# Mutating a minibinder against a TerB family protein

The target is a TerB family tellurite resistance protein from Winogradskyella.

Target sequence: MSEELLTRLGCLFYAIAKADNNLSFHEYFKLTEILEKHWQHIGETNIAYIKSKFNTLQENNAAAAACFNAFLEFLHQYPNLFDDEFKTLILKTANEIAYAYAKINKSELNFMARLSLEFKK

Starting binder sequence: NETLRKIDKIGDIREKLRRMLEKAEKEKEENPEKREEYERIIRILEKELRIVSDILFELYLAL

This is the structural model for those sequences.
């Protein structure tokens, strides 16, 4: 997996986690559990790249919409990197992040719906 | 779109459950003598939130 792909996945997962305003404390460990459960096949080094980008965006308080769009731009530039099985894994992971980073409001539902529609063209 | 409407409705249910969970967590902290009762309520709410999350995933797949 390229470093750019892993970085753009970090942007996506941050955007879902951030969607309804502020990330709460200890967010890093929730992402680690999710990635270790569903992404162990890519190896610890590649998982670390995803987590590193997520942490940088969190530390910089990056805007969720900009990070979401950064993933979509990459998806549109390199659609052949995303077969159906990989798209399902990404969508499942994003949904687990939405569950784990539970905020009261529904703001991330728009990102989730857009992600699914973008994956179907 | 019918699926988008279902997502919105399920989102409303999730929002209500999250409010109830936040309240139960706060009341547990404020009432240590009832900790076990609140922990039971919290576990029920977490199970319901898990179910809602799984429903949302299926709805996203159906878009």
């Amino acid at each position: 997996m390229s470093e750019e792909l892993l970085t753009r996945l970090g942007c996506l997962f941050y955007a879902i986690a951030k969607a309804d305003n502020n990330l709460s404390f200890h967010e890093y460990f929730k992402l680690t559990e999710i990635l270790e459960k569903h992404w162990q096949h890519i190896g610890e080094t590649n998982i670390a790249y995803i987590k590193s980008k997520f942490n940088t965006l969190q530390e910089n308080n990056a805007a969720a919409a900009a990070c979401f769009n950064a993933f979509l731009e990459f998806l549109h530039q390199y659609p052949n990197l995303f077969d159906d099985e990989f798209k399902t894994l990404i969508l499942k992971t994003a949904n687990e992040i939405a569950y784990a980073y539970a905020k009261i409001n529904k703001s991330e539902l728009n990102f989730m719906a857009r992600l699914s529609l973008e994956f179907k063209k | 779109n019918e699926t988008l409407r279902k997502i919105d409705k399920i989102g409303d249910i999730r929002e209500k459950l999250r409010r109830m969970l936040e309240k139960a967590e706060k009341e547990k902290e404020e009432n240590p003598e009832k900790r076990e009762e609140y922990e039971r309520i919290i576990r029920i709410l977490e199970k319901e939130l898990r179910i809602v999350s799984d429903i949302l995933f299926e709805l996203y797949l159906a878009l």

All structures and binding changes here are computational predictions, unconfirmed by experiment.

## 1. Phe57→Ile + Leu61→Val

Predicted binding is far weaker than for the starting binder, which remains the current lead. In the binder's second helix, Phe57 lies against target Leu91, Lys92 and Asn95, while Leu61 makes a backbone hydrogen bond to target Lys120. The mutant cannot be placed reliably, but smaller, beta-branched side chains may suit both this surface and the helix less well.

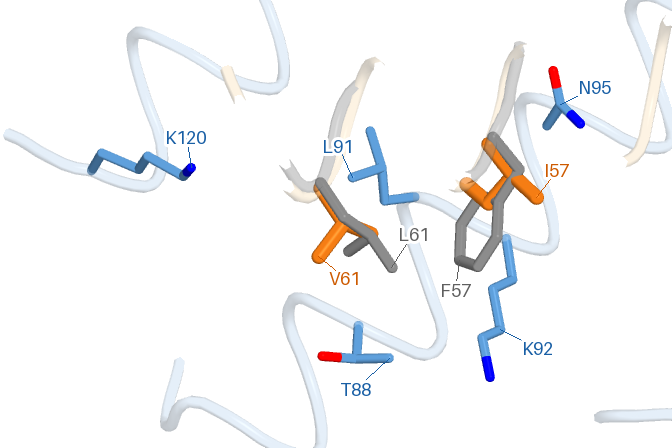
Phe57→Ile + Leu61→Val near target Leu91, Lys92, Asn95 and Lys120, with old side chains gray, new ones orange and target residues blue. Dashes in these pictures mark polar contacts in a single prediction; the text counts only contacts that most of the models share.

## 2. Arg18→Lys + Arg50→Glu

Predicted affinity falls sharply, leaving no dependable model of the complex. Arg18, in the binder's first helix, hydrogen-bonds to the target backbone at Ala98 and Lys103, a span lysine may struggle to bridge. Binder Arg50 forms a salt bridge with target Glu96, which glutamate would probably repel.

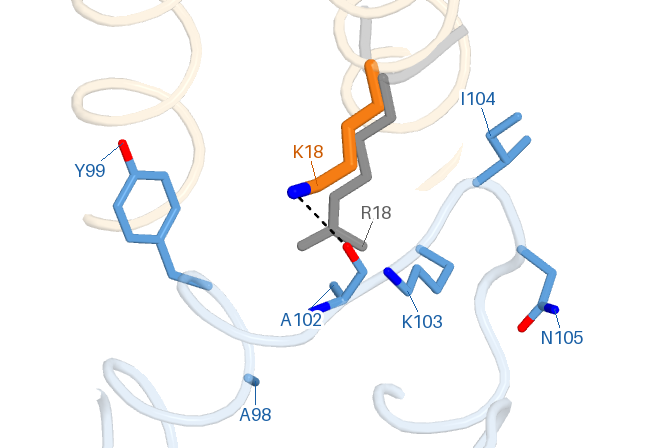
Arg18→Lys beside target Ala98, Ala102, Lys103 and Ile104.

## 3. Ile7→Ala + Arg50→Tyr

This pair is predicted to be severely damaging, and the mutant's position is uncertain. Binder Ile7 only grazes target Leu109, so suspicion falls on position 50, where tyrosine has no charge to offer target Glu96. Alanine could also loosen the binder's own packing.

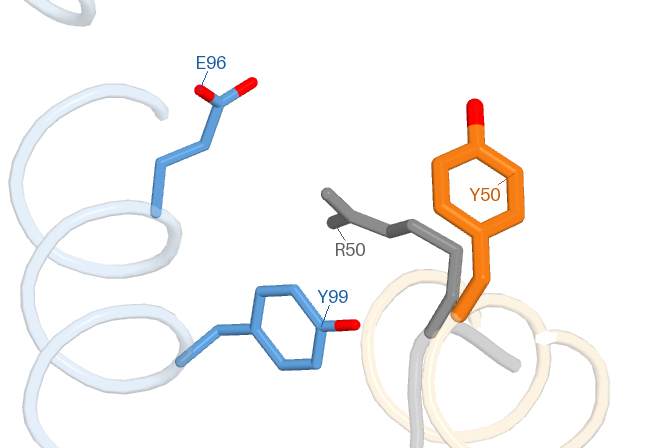
Arg50→Tyr with target Glu96 and Tyr99.

## 4. Asp12→Asn + Tyr60→Ile

Predicted binding is weaker. Binder Asn12 makes a hydrogen bond to target Lys106 where aspartate made a salt bridge. Binder Ile60 still touches target Met112 but gives up tyrosine's contact with target Asn95, which also loses its hydrogen bonds to binder Ser53. New contacts elsewhere, including binder Phe57 against target Met112, apparently do not compensate.

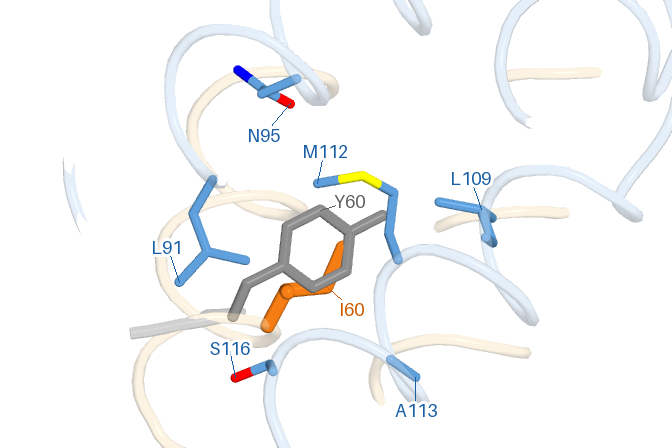
Tyr60→Ile among target Asn95, Met112 and Ser116.

## 5. Asp12→Pro + Arg18→Val

These mutations are predicted to destabilize the complex greatly. No trustworthy arrangement emerges, but both are plausible culprits. Proline removes the charge facing target Lys106 and tends to disrupt helices, while valine cannot reproduce arginine's hydrogen bonds to the target backbone.

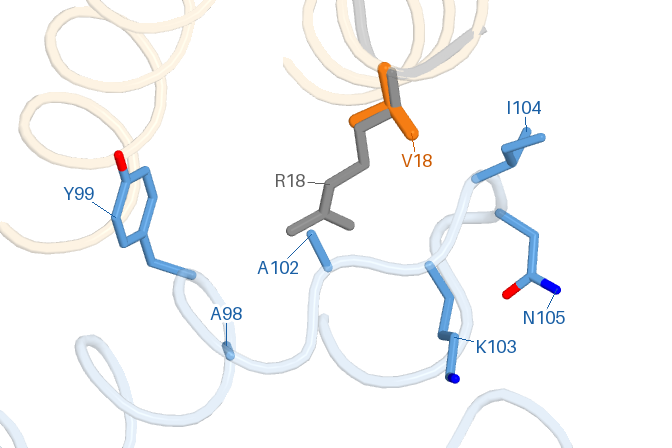
Arg18→Val overlaid on the current lead's pose, near target Ala98, Lys103 and Ile104.

## 6. Glu15→Tyr + Leu63→Asp

Predicted affinity drops steeply, and the binding geometry is unresolved. The binder's last residue, Leu63, normally covers target Ala113 and Leu117, a nonpolar patch likely to disfavor aspartate. Tyrosine may also be too bulky where binder Glu15 meets target Ile104.

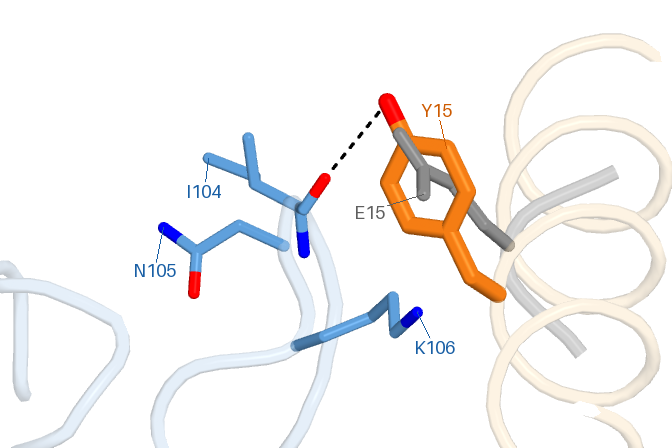
Glu15→Tyr alongside target Ile104, Asn105 and Lys106.

## 7. Gly11→Ala + Glu15→Asp

The combination is predicted to be damaging. Binder Ala11 gains contact with target Leu109 while binder Leu56 loses it, suggesting that the added methyl displaces existing packing. At binder position 15, the shorter aspartate only brushes target Ile104, where glutamate rested.

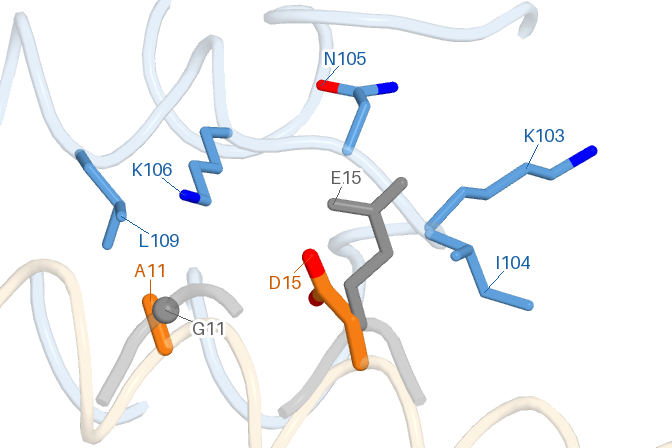
Gly11→Ala + Glu15→Asp with target Ile104, Lys106 and Leu109.

## 8. Phe57→Leu + Leu63→Tyr

Predicted affinity falls. Binder Leu57 still meets target Lys92 and Asn95 but no longer reaches target Leu91. Binder Tyr63 keeps leucine's contacts and adds target Ser116. Losing the phenylalanine ring is a plausible cause, though the mutations are not separated.

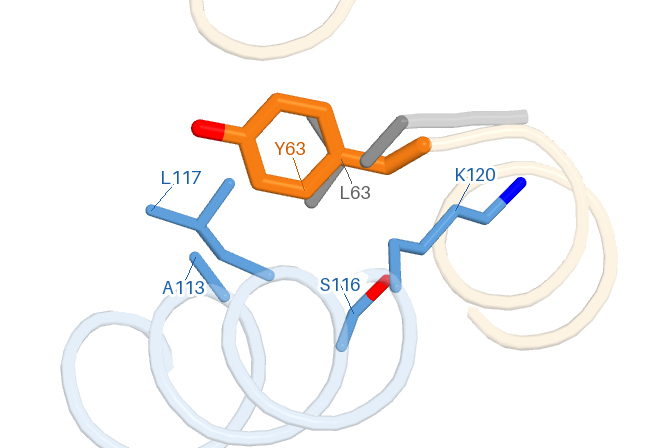
Leu63→Tyr beside target Ala113, Ser116, Leu117 and Lys120.

## 9. Glu15→Gln + Ser53→Ala

Predicted binding is stronger, and this mutant becomes the current lead. Binder Gln15 retains glutamate's length and its contact with target Ile104, and now also leans on target Lys106. Binder Ala53 gives up serine's side-chain hydrogen bond to target Asn95 but keeps the backbone one and stays against target Tyr99. The extra packing, alanine's preference for helices, or both could explain the gain.

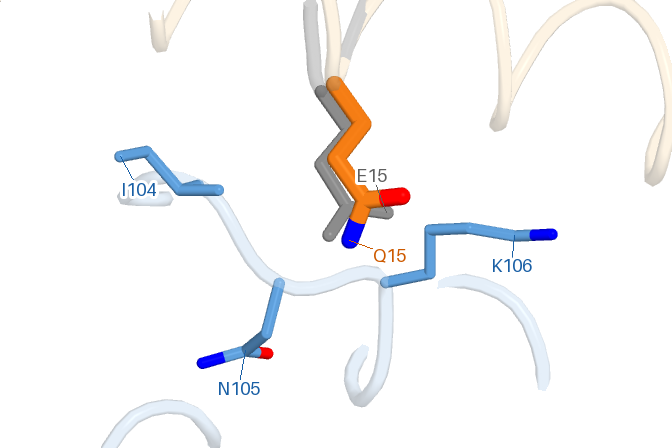
Glu15→Gln next to target Ile104, Asn105 and Lys106.

## 10. Gln15→Ala + Leu61→Ala

Against the new lead, predicted binding is far weaker. Binder Ala15 touches target Ile104 but falls short of target Lys106, and binder Ala61 preserves the backbone hydrogen bond to target Lys120. Smaller side chains probably bury less surface, though the contact changes seem modest for so large a loss.

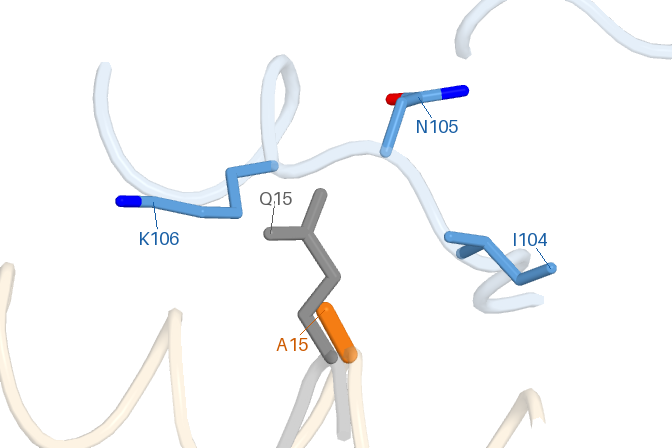
Gln15→Ala with target Ile104, Asn105 and Lys106.

## 11. Arg19→Glu + Ala53→Arg

This mutant is predicted to destabilize the complex. Binder Arg53 forms a salt bridge with target Glu96, but binder Arg50 loses its own, so the new pairing seems merely to replace the old. Binder Glu19 stays against target Ile104, while binder Gln15 slips off target Lys106.

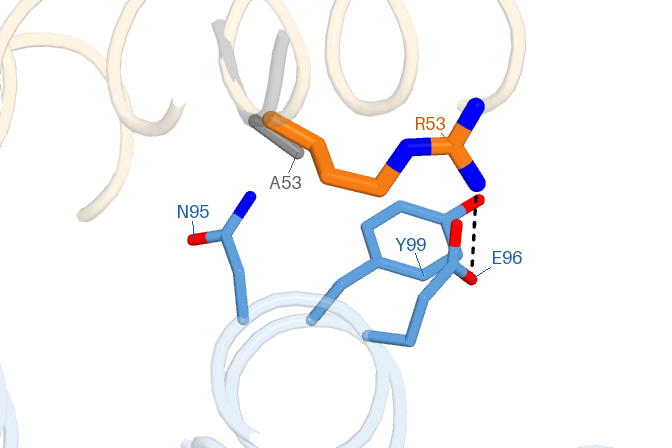
Ala53→Arg near target Asn95, Glu96 and Tyr99.

## 12. Leu4→Tyr + Arg18→Gln

A large fall in predicted affinity follows. In the current lead, Arg18 hydrogen-bonds to the backbone of target Tyr99, Ala102 and Lys103 and lies along the target loop, which glutamine hardly reaches. That loss probably outweighs binder Tyr4's new packing against target Ala113 and Leu117.

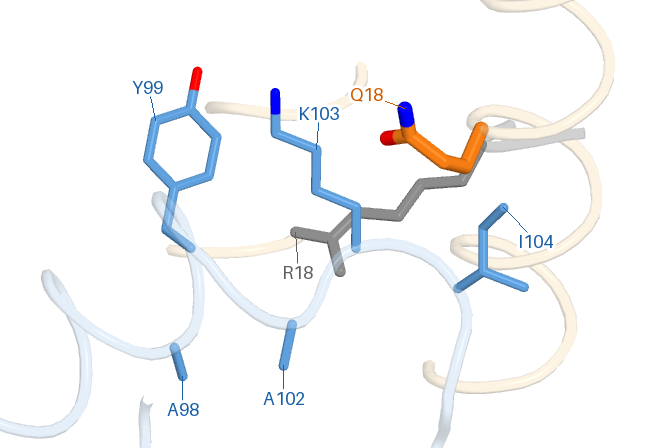
Arg18→Gln beside target Tyr99, Ala102, Lys103 and Ile104.

## 13. Arg14→Lys + Leu63→Thr

The pair is predicted to be highly damaging. Binder Lys14 maintains the salt bridge with target Glu108, whereas binder Thr63 loses contact with target Ala113 and the backbone hydrogen bond to target Lys120. Hydrogen bonds from binder Arg18 to target Ala102 and binder Tyr60 to target Ser116 also vanish, suggesting a wider shift.

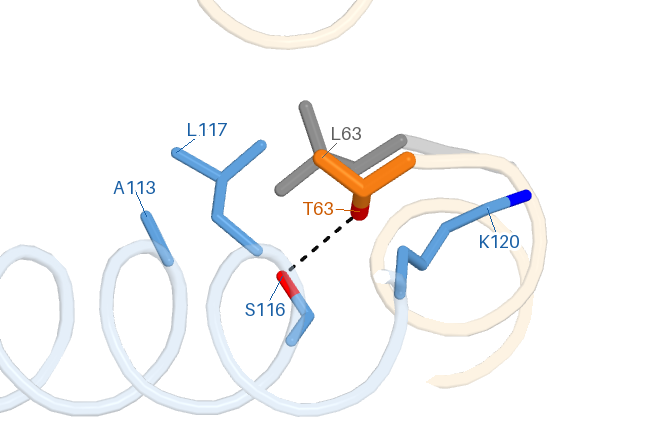
Leu63→Thr with target Ala113, Ser116, Leu117 and Lys120.

## 14. Leu4→Arg + Leu63→Arg

Predicted binding is much weaker, with no reliable placement on the target. Binder Leu63 covers the patch around target Ala113 and Leu117, and binder Leu4 sits at its edge. Arginines would bring charge to this nonpolar surface and might repel target Lys120.

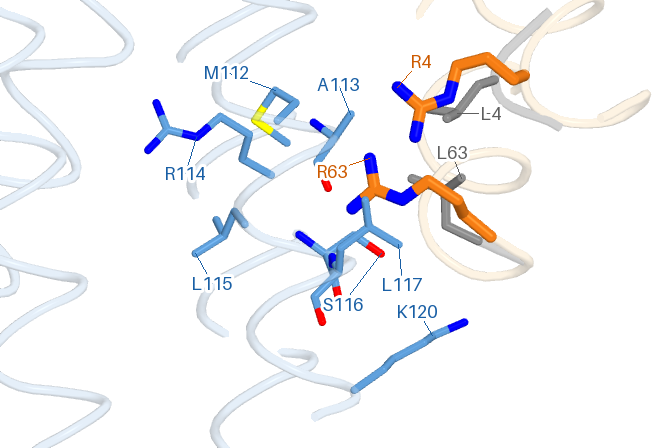
Leu4→Arg + Leu63→Arg overlaid on the current lead's pose, near target Ala113, Leu117 and Lys120.

## 15. Arg19→Lys + Arg50→Lys

Predicted affinity falls sharply although charge is preserved. Binder Lys19 still touches target Ile104, and binder Lys50 still touches target Tyr99, but the salt bridge to target Glu96 is gone. Along with the glutamate and tyrosine mutants at position 50, this suggests that arginine's reach and broad guanidinium group matter.

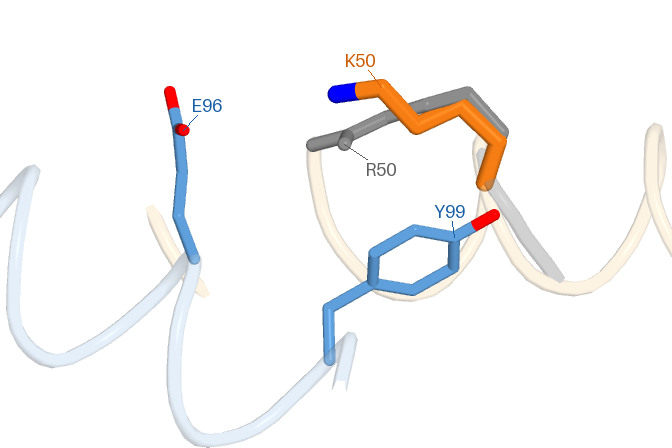
Arg50→Lys alongside target Glu96 and Tyr99.

## 16. Ile10→Met + Ile44→Gly

These mutations are predicted to stabilize the complex greatly, and both join the current lead. Neither binder position contacts the target consistently, before or after, and the interface only loses a backbone hydrogen bond between binder Asp8 and target Lys106. The contacts do not explain the gain. A change in how the binder's helices settle together is one possibility.

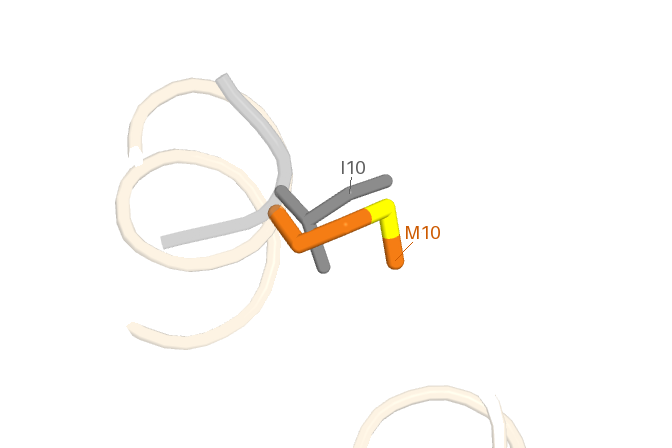
Ile10→Met, with no target residue near enough to show.

## 17. Gly11→Phe + Glu22→Val

Relative to the updated lead, predicted binding is weaker. Binder Phe11 presses against target Lys106, Glu108 and Leu109, but binder Leu56 loses target Leu109, just as with alanine at position 11. Binder Arg18 also loses its hydrogen bond to target Ala102, so the ring may act as a wedge. Binder position 22 only skims target Ile104 either way.

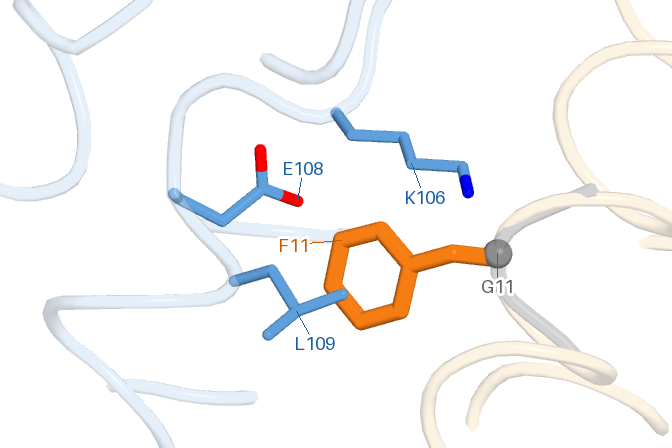
Gly11→Phe among target Lys106, Glu108 and Leu109.

## 18. Glu22→Met + Leu61→Val

This pair is predicted to be tolerated, with essentially no change, and is not carried forward. Binder Met22 gains packing against target Ile104, while binder Val61 loses contact with target Leu91 but keeps the backbone hydrogen bond to target Lys120. The effects may cancel, or both may be small.

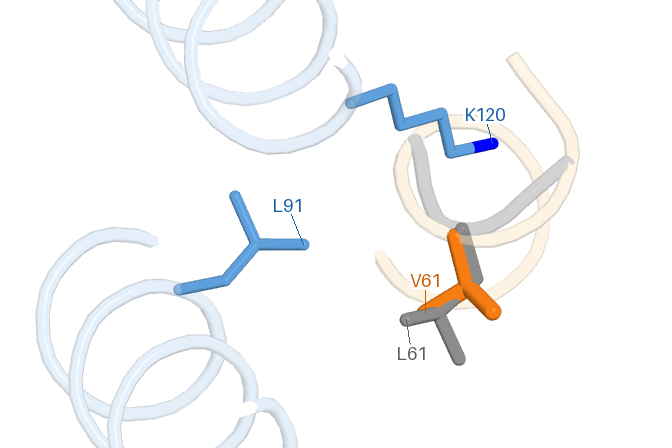
Leu61→Val with target Leu91 and Lys120.

## What this target wants from a binder

The best design is mutant 16, carrying Ile10→Met + Glu15→Gln + Ile44→Gly + Ser53→Ala. Its interface is confidently modelled, and its predicted binding is far stronger than the starting binder's.

Final sequence: NETLRKIDKMGDIRQKLRRMLEKAEKEKEENPEKREEYERIIRGLEKELRIVADILFELYLAL

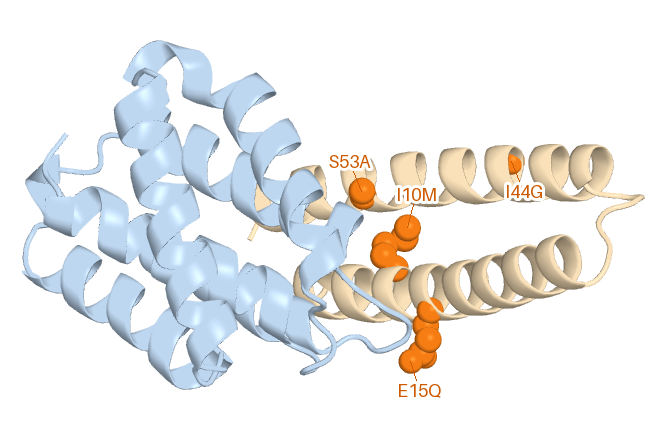
The final complex, with the target pale blue, the binder pale orange and side chains that differ from the start as orange spheres.

Because every mutation came paired with another, preferences at single positions are inferences. On the binder's first helix, the predictions favor Arg18 for bonding to the target backbone around Ala102 and Lys103, and a long, neutral Gln15 against target Ile104 and Lys106. They also favor keeping complementary charges, with binder Asp8 and Asp12 facing target Lys106 and binder Arg14 facing target Glu108. Binder Gly11 appears to leave room for binder Leu56 to reach target Leu109.

On the second helix, the predictions favor Arg50 paired with target Glu96, a small Ala53 against target Tyr99, and aromatic Phe57 and Tyr60 over the surface formed by target Leu91, Asn95 and Met112. The binder's terminal Leu63 suits target Ala113 and Leu117. Away from the interface, binder Met10 and Gly44 are favored as a pair.

The predictions argue against replacing binder Arg18 or Arg50, even with lysine, shortening residue 15, enlarging residue 11, removing the aromatic rings at 57 and 60, or putting a charged or small polar side chain at 63.